The surface this binder covers is a stretch of helices and neighbouring strands on a DinB family protein from Falsibacillus, where aromatic and aliphatic side chains lie among histidines and charged groups.

Target sequence: MNKQTILSEKASVAHWAENKKSISNHKWFAPLKEGSWGTGDVISHFIVWDEFLLEHRLPYIMNHEPFPAFKIDVQKMNQDASDYARAGISKEQLIDEFTSIRSKLVQMINSIPEERFDSMHQIGSRSLTLNDYFMGLIEHDQKHMQEIDDFLNDDEMKQ

Starting minibinder, 64 residues: MIDPDFDDAEALELFLSFLDRFDKSPDDDEERRRYLIRRMARRLIRRFRRSGNRGFLRIVKRLL

Predicted complex (target, then binder):
């Protein structure tokens, strides 16, 4: 994995999301599997986690600083994301917010010198590689995208 | 599908938060804390293998 691949893969999610504006409004929150999120929940989840990265991860990576020591209430983050998506914002507006925040994320990743991507980042007394971190974020994106695309393909075949 | 316990990004960030807290509370129960870290890491390794997340998998293995 290299910087250019990371940038391309992160940016491609915004293009994929733009294509999801064609989803009918009644399917926007249909659960992808029983008991799971719908597409709108996933898009809002991407927004919230991109904001988290922009505020609490990337600046510290760029400045060679340890991640801030604070408690992360990830269940609340994800619940807040679903609540936001379901509180009256339109599908098109939510997607536009996502493409906007993802563009800012890609710009900030682009500002990291290429040589940093194979280097270590300190986490307390431990470290991780940035390449593995970004690979993991990309694979997380792709898993959600695939779940949505699988749902839409299966639903289309029932029509 | 979102795992009812946590999503992969959630799982990683909870692990990083736990490691940070462990580093700030050394010595008084280090053996128990090391055991809990290993147990949590093994759960995350299984999760990330199942989801196919190679990047997060390598991170957890490195942070053990």
């Amino acid at each position: 994995m290299n910087k250019q691949t990371i940038l391309s893969e992160k940016a491609s999610v915004a293009h994929w999301a733009e294509n999801k504006k064609s989803i009918s409004n009644h399917k926007w929150f249909a659960p992808l599997k029983e008991g799971s999120w719908g597409t709108g929940d996933v898009i809002s989840h991407f927004i919230v986690w991109d904001e988290f990265l922009l505020e609490h991860r990337l600046p510290y990576i760029m400045n060679h600083e340890p991640f801030p020591a604070f408690k992360i209430d990830v269940q609340k983050m994800n619940q807040d994301a679903s609540d936001y998506a379901r509180a009256g914002i339109s599908k098109e507006q939510l997607i536009d917010e996502f493409t906007s925040i993802r563009s800012k994320l890609v710009q900030m990743i682009n500002s990291i010198p290429e040589e940093r991507f194979d280097s270590m980042h300190q986490i307390g007394s431990r470290s991780l590689t940035l390449n593995d971190y970004f690979m993991g974020l990309i694979e997380h994106d792709q898993k959600h995208m695939q779940e949505i695309d699988d749902f839409l393909n299966d639903d289309e075949m029932k029509q | 599908m979102i795992d009812p316990d946590f999503d992969d990004a959630e799982a990683l960030e909870l692990f990083l938060s736990f490691l940070d807290r462990f580093d700030k509370s050394p010595d008084d129960d280090e053996e128990r804390r090391r055991y809990l870290i290993r147990r949590m890491a093994r759960r995350l390794i299984r999760r990330f293998r199942r989801s196919g997340n190679r990047g997060f998998l390598r991170i957890v293995k490195r942070l053990l």

The binder's helix 1 lies along target W49, F52 and V74, while its helix 3 meets target D132, G136 and E139. All structures and binding outcomes here are computed predictions, not measurements. Each round edits the parent, the best design so far.

## Round 1

Is E13R+K24V+N53V bad news for binding? Yes, predicted binding suffers badly, and no reliable pose emerges. In the parent, binder E13 forms a salt bridge with target R57, binder N53 hydrogen bonds to the backbone of target G136, and binder K24 only grazes the surface. Arginine probably repels R57, and valine's side chain cannot hydrogen bond, but the blame cannot be apportioned.

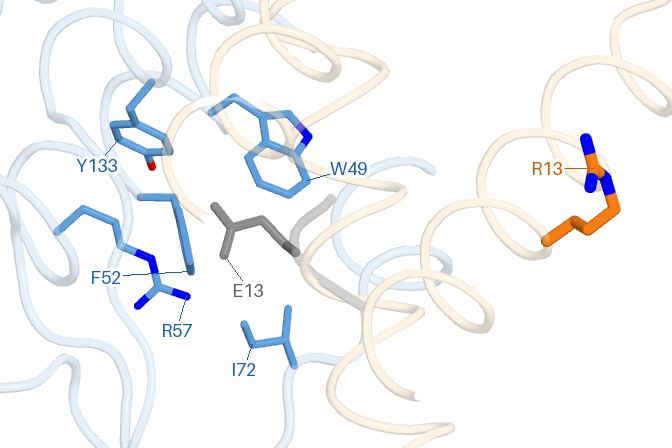
E13R overlaid on the parent's pose near target W49, F52 and R57, with the old side chain gray, the new one orange and target residues blue. Here and below, any dashes link polar atoms that lie close in one sampled model; the text counts only contacts that most of the models share.

## Round 2

Is the F6Y variant a poorer binder than the parent? No, it is predicted to bind better, and it becomes the parent. The edit adds a hydroxyl in the loop before helix 1, yet neither ring holds a steady contact with the target. Binder L16 newly rests against target L128, so the benefit may be indirect; the contacts leave it unexplained.

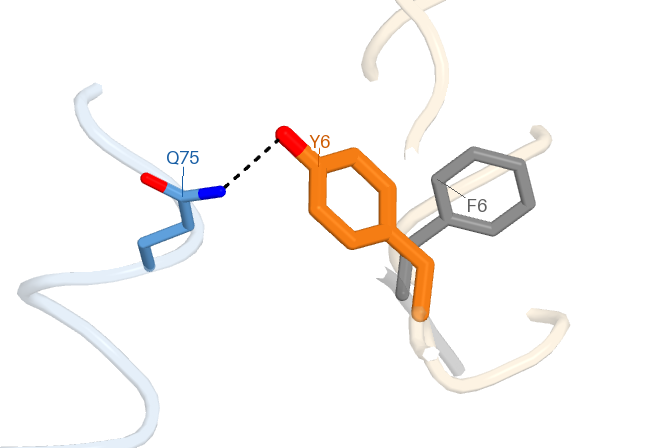
F6Y beside target Q75.

## Round 3

True or false: with E10D, the design no longer binds as well as the parent? True, it is predicted to bind far less well. The shorter acid in helix 1 still reaches target V74 and N78 but loses target W49, and binder L12 and E13 lose contacts with target Y133. Drawing the charge closer to the backbone may unsettle this helix, despite some new contacts from helix 3.

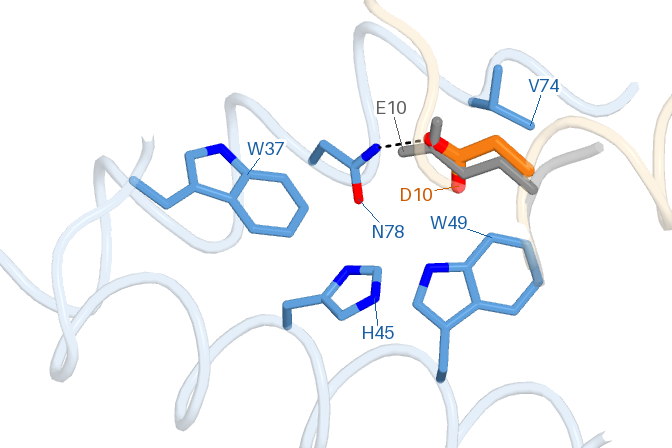
E10D among target W49, V74 and N78.

## Round 4

Does D23H+S51W+G52R spell trouble for binding? Yes, modelled binding falls steeply, leaving the binder's placement uncertain. Histidine removes the helix 1 charge that pairs with target R126. The other edits put bulky side chains where a serine touches target K143 and a loop glycine skims target E139. Lost pairing, crowding or loop strain could each contribute.

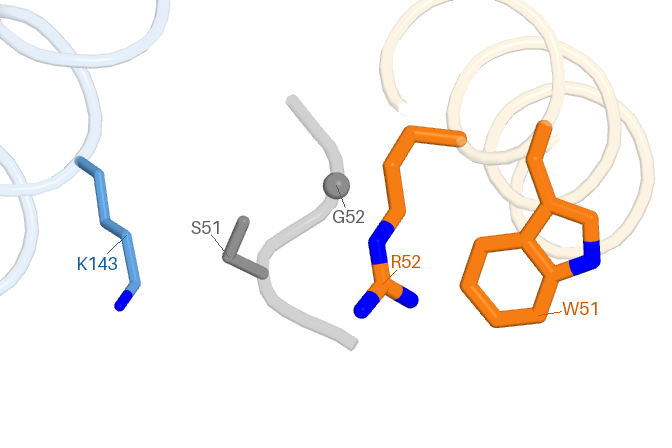
G52R and S51W overlaid on the parent's pose near target K143.

## Round 5

Does Y6F+A9G+E10N make a poorer binder than the parent? Yes, a far poorer one in the prediction, with no dependable pose. Y6F undoes the earlier gain. A9G removes the methyl lying against target W49 and H140 and may loosen helix 1, while E10N shortens and neutralises the partner of target N78. Their effects cannot be separated.

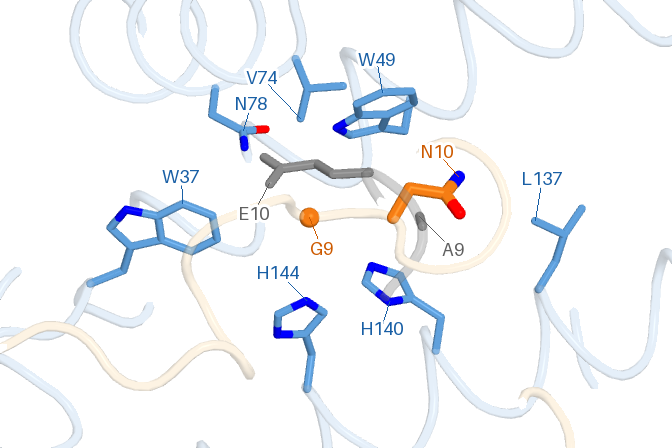
E10N and A9G with target W49, V74, N78 and H140.

## Round 6

True or false: N53S+F56L weakens the binder's hold? True, the predicted hold is much weaker. Serine in the loop before helix 3 loses asparagine's hydrogen bond to the backbone of target G136. Leucine in helix 3 still touches G136 but loses target L137, which the ring reaches. Both smaller side chains may fit less snugly, despite leucine's new backbone hydrogen bond to target E139.

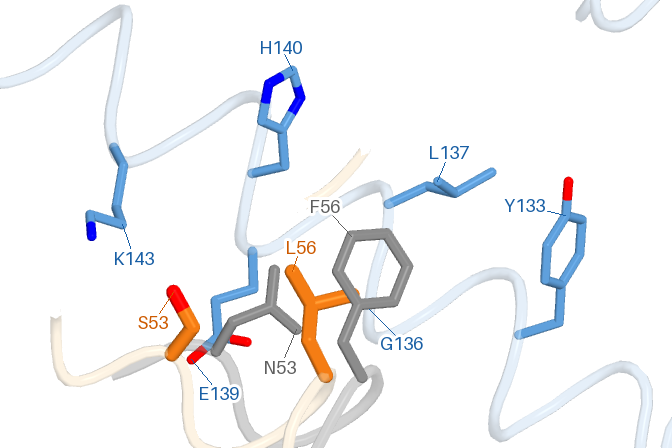
F56L and N53S near target G136, L137 and E139.

## Round 7

Is S17D+R62E bad news for binding? No, good news: predicted binding rises, and both edits join the parent. In helix 3, arginine only brushes the target, whereas glutamate hydrogen bonds to both backbone and side chain of target T129. That plausibly outweighs the like charge of nearby target D132. In helix 1, aspartate gives up serine's bond to the backbone of target F70. Neither edit is tested alone.

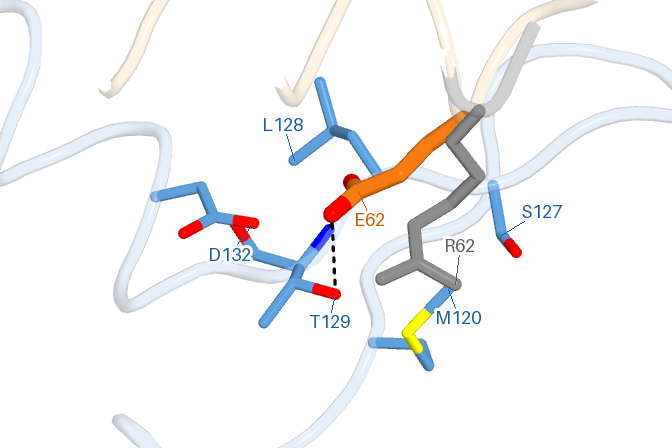
R62E beside target T129 and D132.

## Round 8

Is the D20Y+R21E+R54N variant a poorer binder? No, it is predicted to be about equivalent, so the parent stays. On helix 1, tyrosine adds contact with target G124 and glutamate settles against target K71. On helix 3, asparagine loses the salt bridge to target E139 but keeps the backbone hydrogen bond, and binder L63 loses some packing. Gains and losses may cancel, or all be minor.

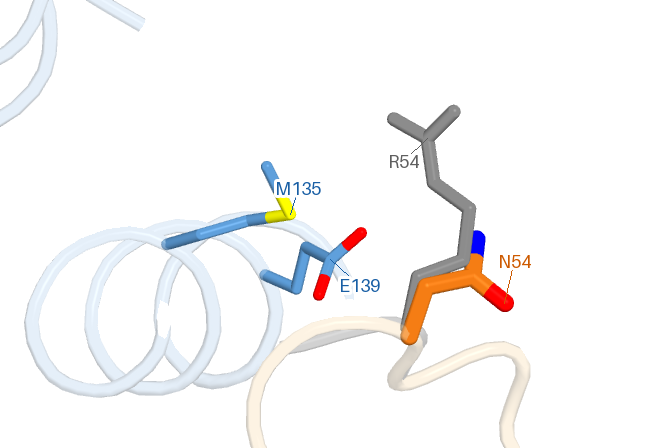
R54N with target M135 and E139.

## Round 9

True or false: with G55W, the design binds less well than the parent? True, computed binding declines. Glycine, early in helix 3, hydrogen bonds through its backbone to target E139. Tryptophan spreads over target D132, M135 and E139, but binder positions 54 and 55 both lose their backbone bonds to E139. Its bulk probably prevents the close approach those bonds need.

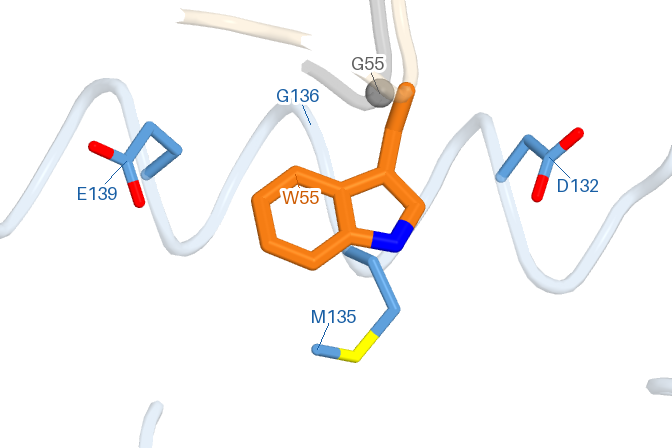
G55W among target D132, M135 and E139.

## Round 10

Does F56H+L63V hurt binding? Yes, predicted binding suffers. Both edits lie in helix 3. The more polar histidine loses target L137, while the shorter valine loses target I123 and S127 but keeps its backbone bond to target R126. Reduced hydrophobic packing is a likely cause, though either edit could be responsible.

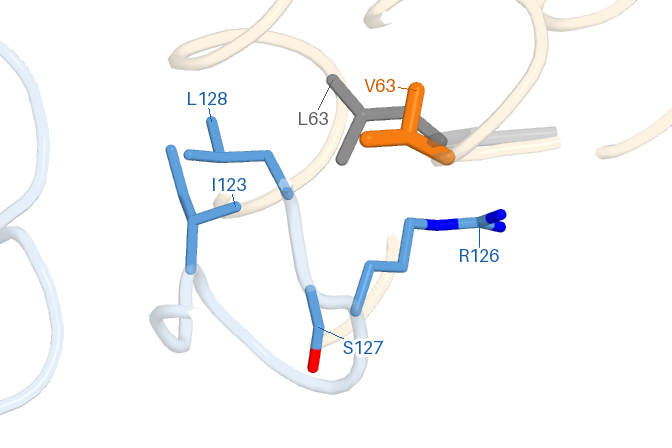
L63V beside target I123, R126 and S127.

## Round 11

Is Y6Q+I37L+F56G a poorer binder than the parent? Yes, it is modelled as poorer. Glycine strips away the ring covering target G136 and L137 and may destabilise helix 3. Binder positions 6 and 37 scarcely meet the target before or after. That points toward F56G, although round 2 shows that position 6 can matter without steady contact.

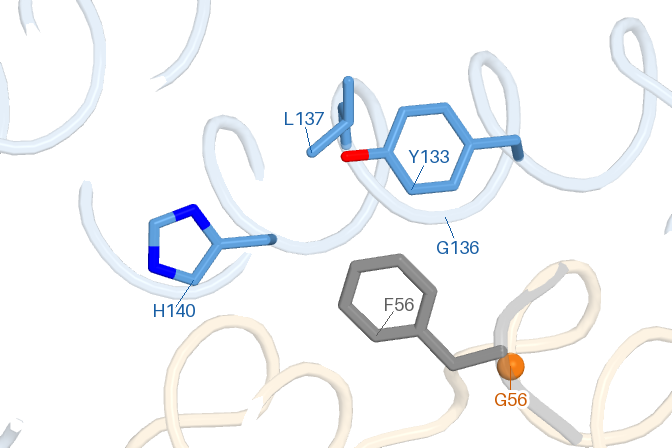
F56G near target G136 and L137.

## Round 12

True or false: L14F+L16A leaves the design binding less well? True, predicted binding drops sharply, and no trustworthy pose is found. In the parent's helix 1, L14 rests on target V74, while L16 lightly touches target R57 and I123. Enlarging one leucine and trimming the other may disturb the helix's seating or the binder's own fold.

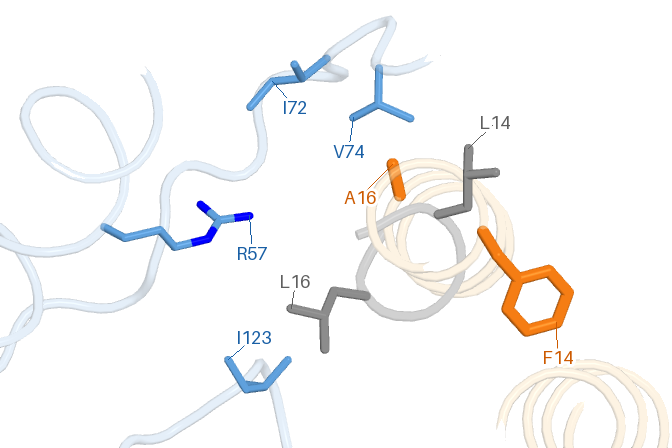
L16A and L14F overlaid on the parent's pose near target R57, V74 and I123.

## Round 13

Is L12I+R54K bad news for binding? No, the predicted news is neutral, and the parent is kept. Isoleucine in helix 1 loses contact with target Y133. Lysine, though still positive, loses the salt bridge to target E139 while the backbone bond persists. New hydrogen bonds from binder D17 and D20 to the backbone of target F70 and A69 may compensate.

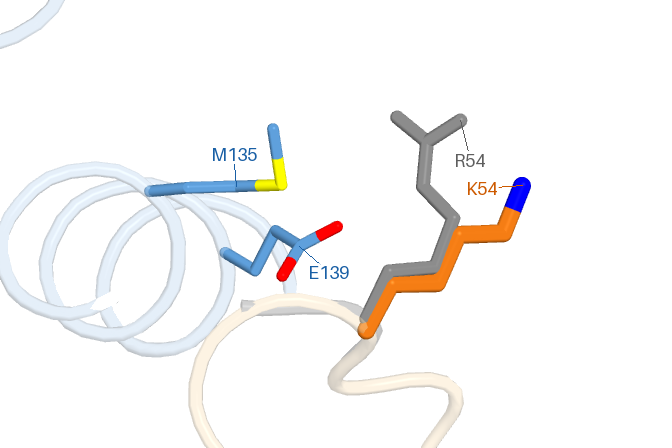
R54K with target M135 and E139.

## Round 14

Does D8V+E10Q+N53D give a poorer binder? Yes, a much poorer one by prediction, with no settled placement. Helix 1 loses acids near target H140 and N78, and the loop gains one where asparagine bonds to the backbone of target G136. Aspartate's side chain cannot donate a hydrogen bond and may repel target E139, but its share of the loss is unknown.

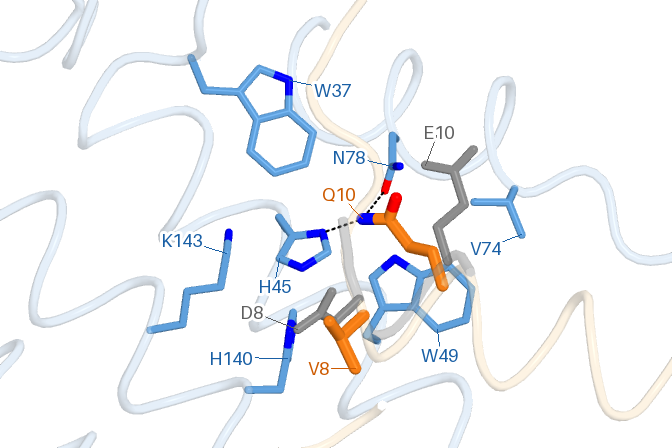
E10Q and D8V among target V74, N78, H140 and K143.

## Round 15

True or false: with E10S+F22V+S51R, binding falls below the parent's? False, it is predicted to improve, and all three edits carry forward. Serine keeps the contact with target V74 and the hydrogen bond to target N78 without a charge. Binder position 22 makes no steady contact either way, and arginine in helix 2 only skims target K143 and E147. Binder L63 even loses packing, so the contacts do not explain the gain.

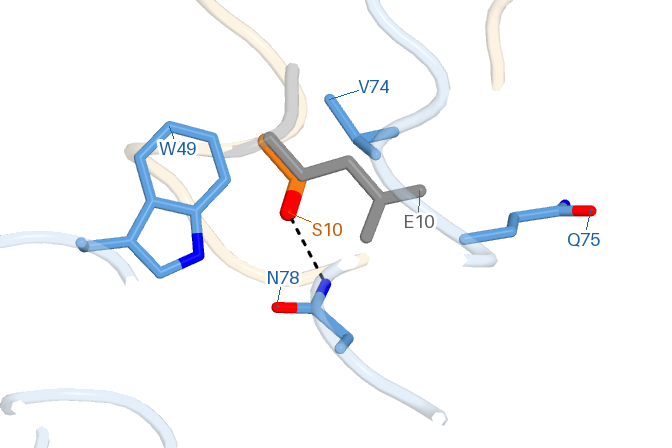
E10S near target W49, V74 and N78.

## Round 16

Does A9L+R54E spell trouble for binding? No, predicted binding is about the same, and the parent stands. Leucine in helix 1 keeps target W49 and H140 and adds target L137, suggesting room for a larger side chain. Glutamate forfeits the salt bridge to target E139 but touches target M135, and again the backbone bond to E139 survives.

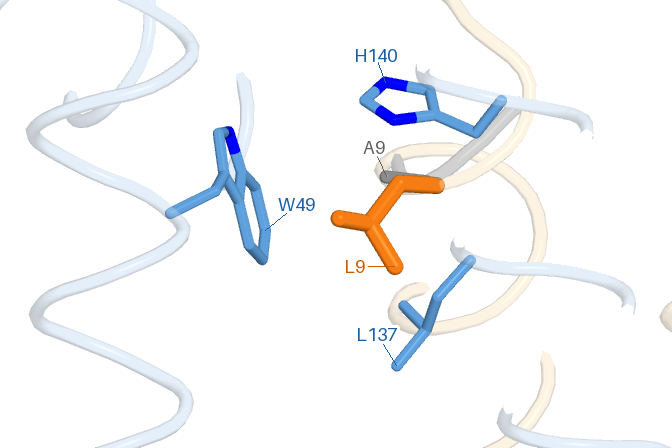
A9L among target W49, L137 and H140.

## What this target wants

The best design carries F6Y+E10S+S17D+F22V+S51R+R62E. It is predicted to bind far better than the start, with a confidently modelled interface.

Final sequence: MIDPDYDDASALELFLDFLDRVDKSPDDDEERRRYLIRRMARRLIRRFRRRGNRGFLRIVKELL

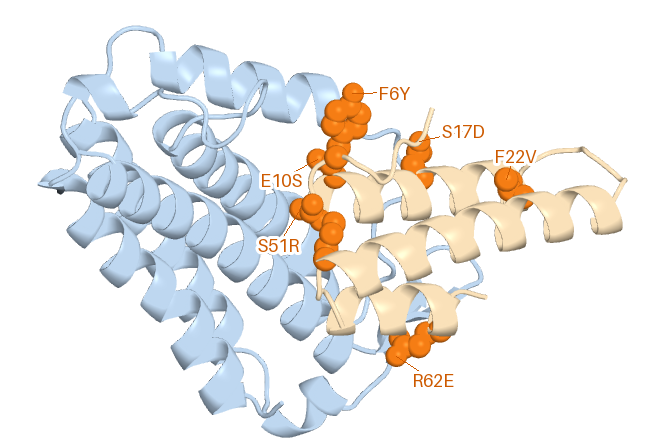
The final complex, with the target pale blue, the binder pale orange and side chains that differ from the start as orange spheres.

Along binder helix 1, the predictions favor a nonpolar residue at 9 against target W49 and H140, leucines at 14 and 16, and acids at 13 and 23 facing target R57 and R126, though this evidence comes from combined edits. Binder position 10 hydrogen bonds to target N78, where glutamate or serine serves but aspartate fares badly. In the preceding loop, tyrosine beats phenylalanine at 6, and binder D7, never edited, bonds to target H45, H140 and H144.

Around binder helix 3, the predictions favor asparagine at 53 for the backbone of target G136, glycine at 55 beside target E139, phenylalanine at 56 over target L137, and probably glutamate at 62 for target T129. Binder position 54 appears tolerant, with its backbone bond to E139 surviving every replacement tried there. The predictions argue against bulk at 55 and against combinations that replace N53, shrink F56 or remove the acids paired with the target's arginines.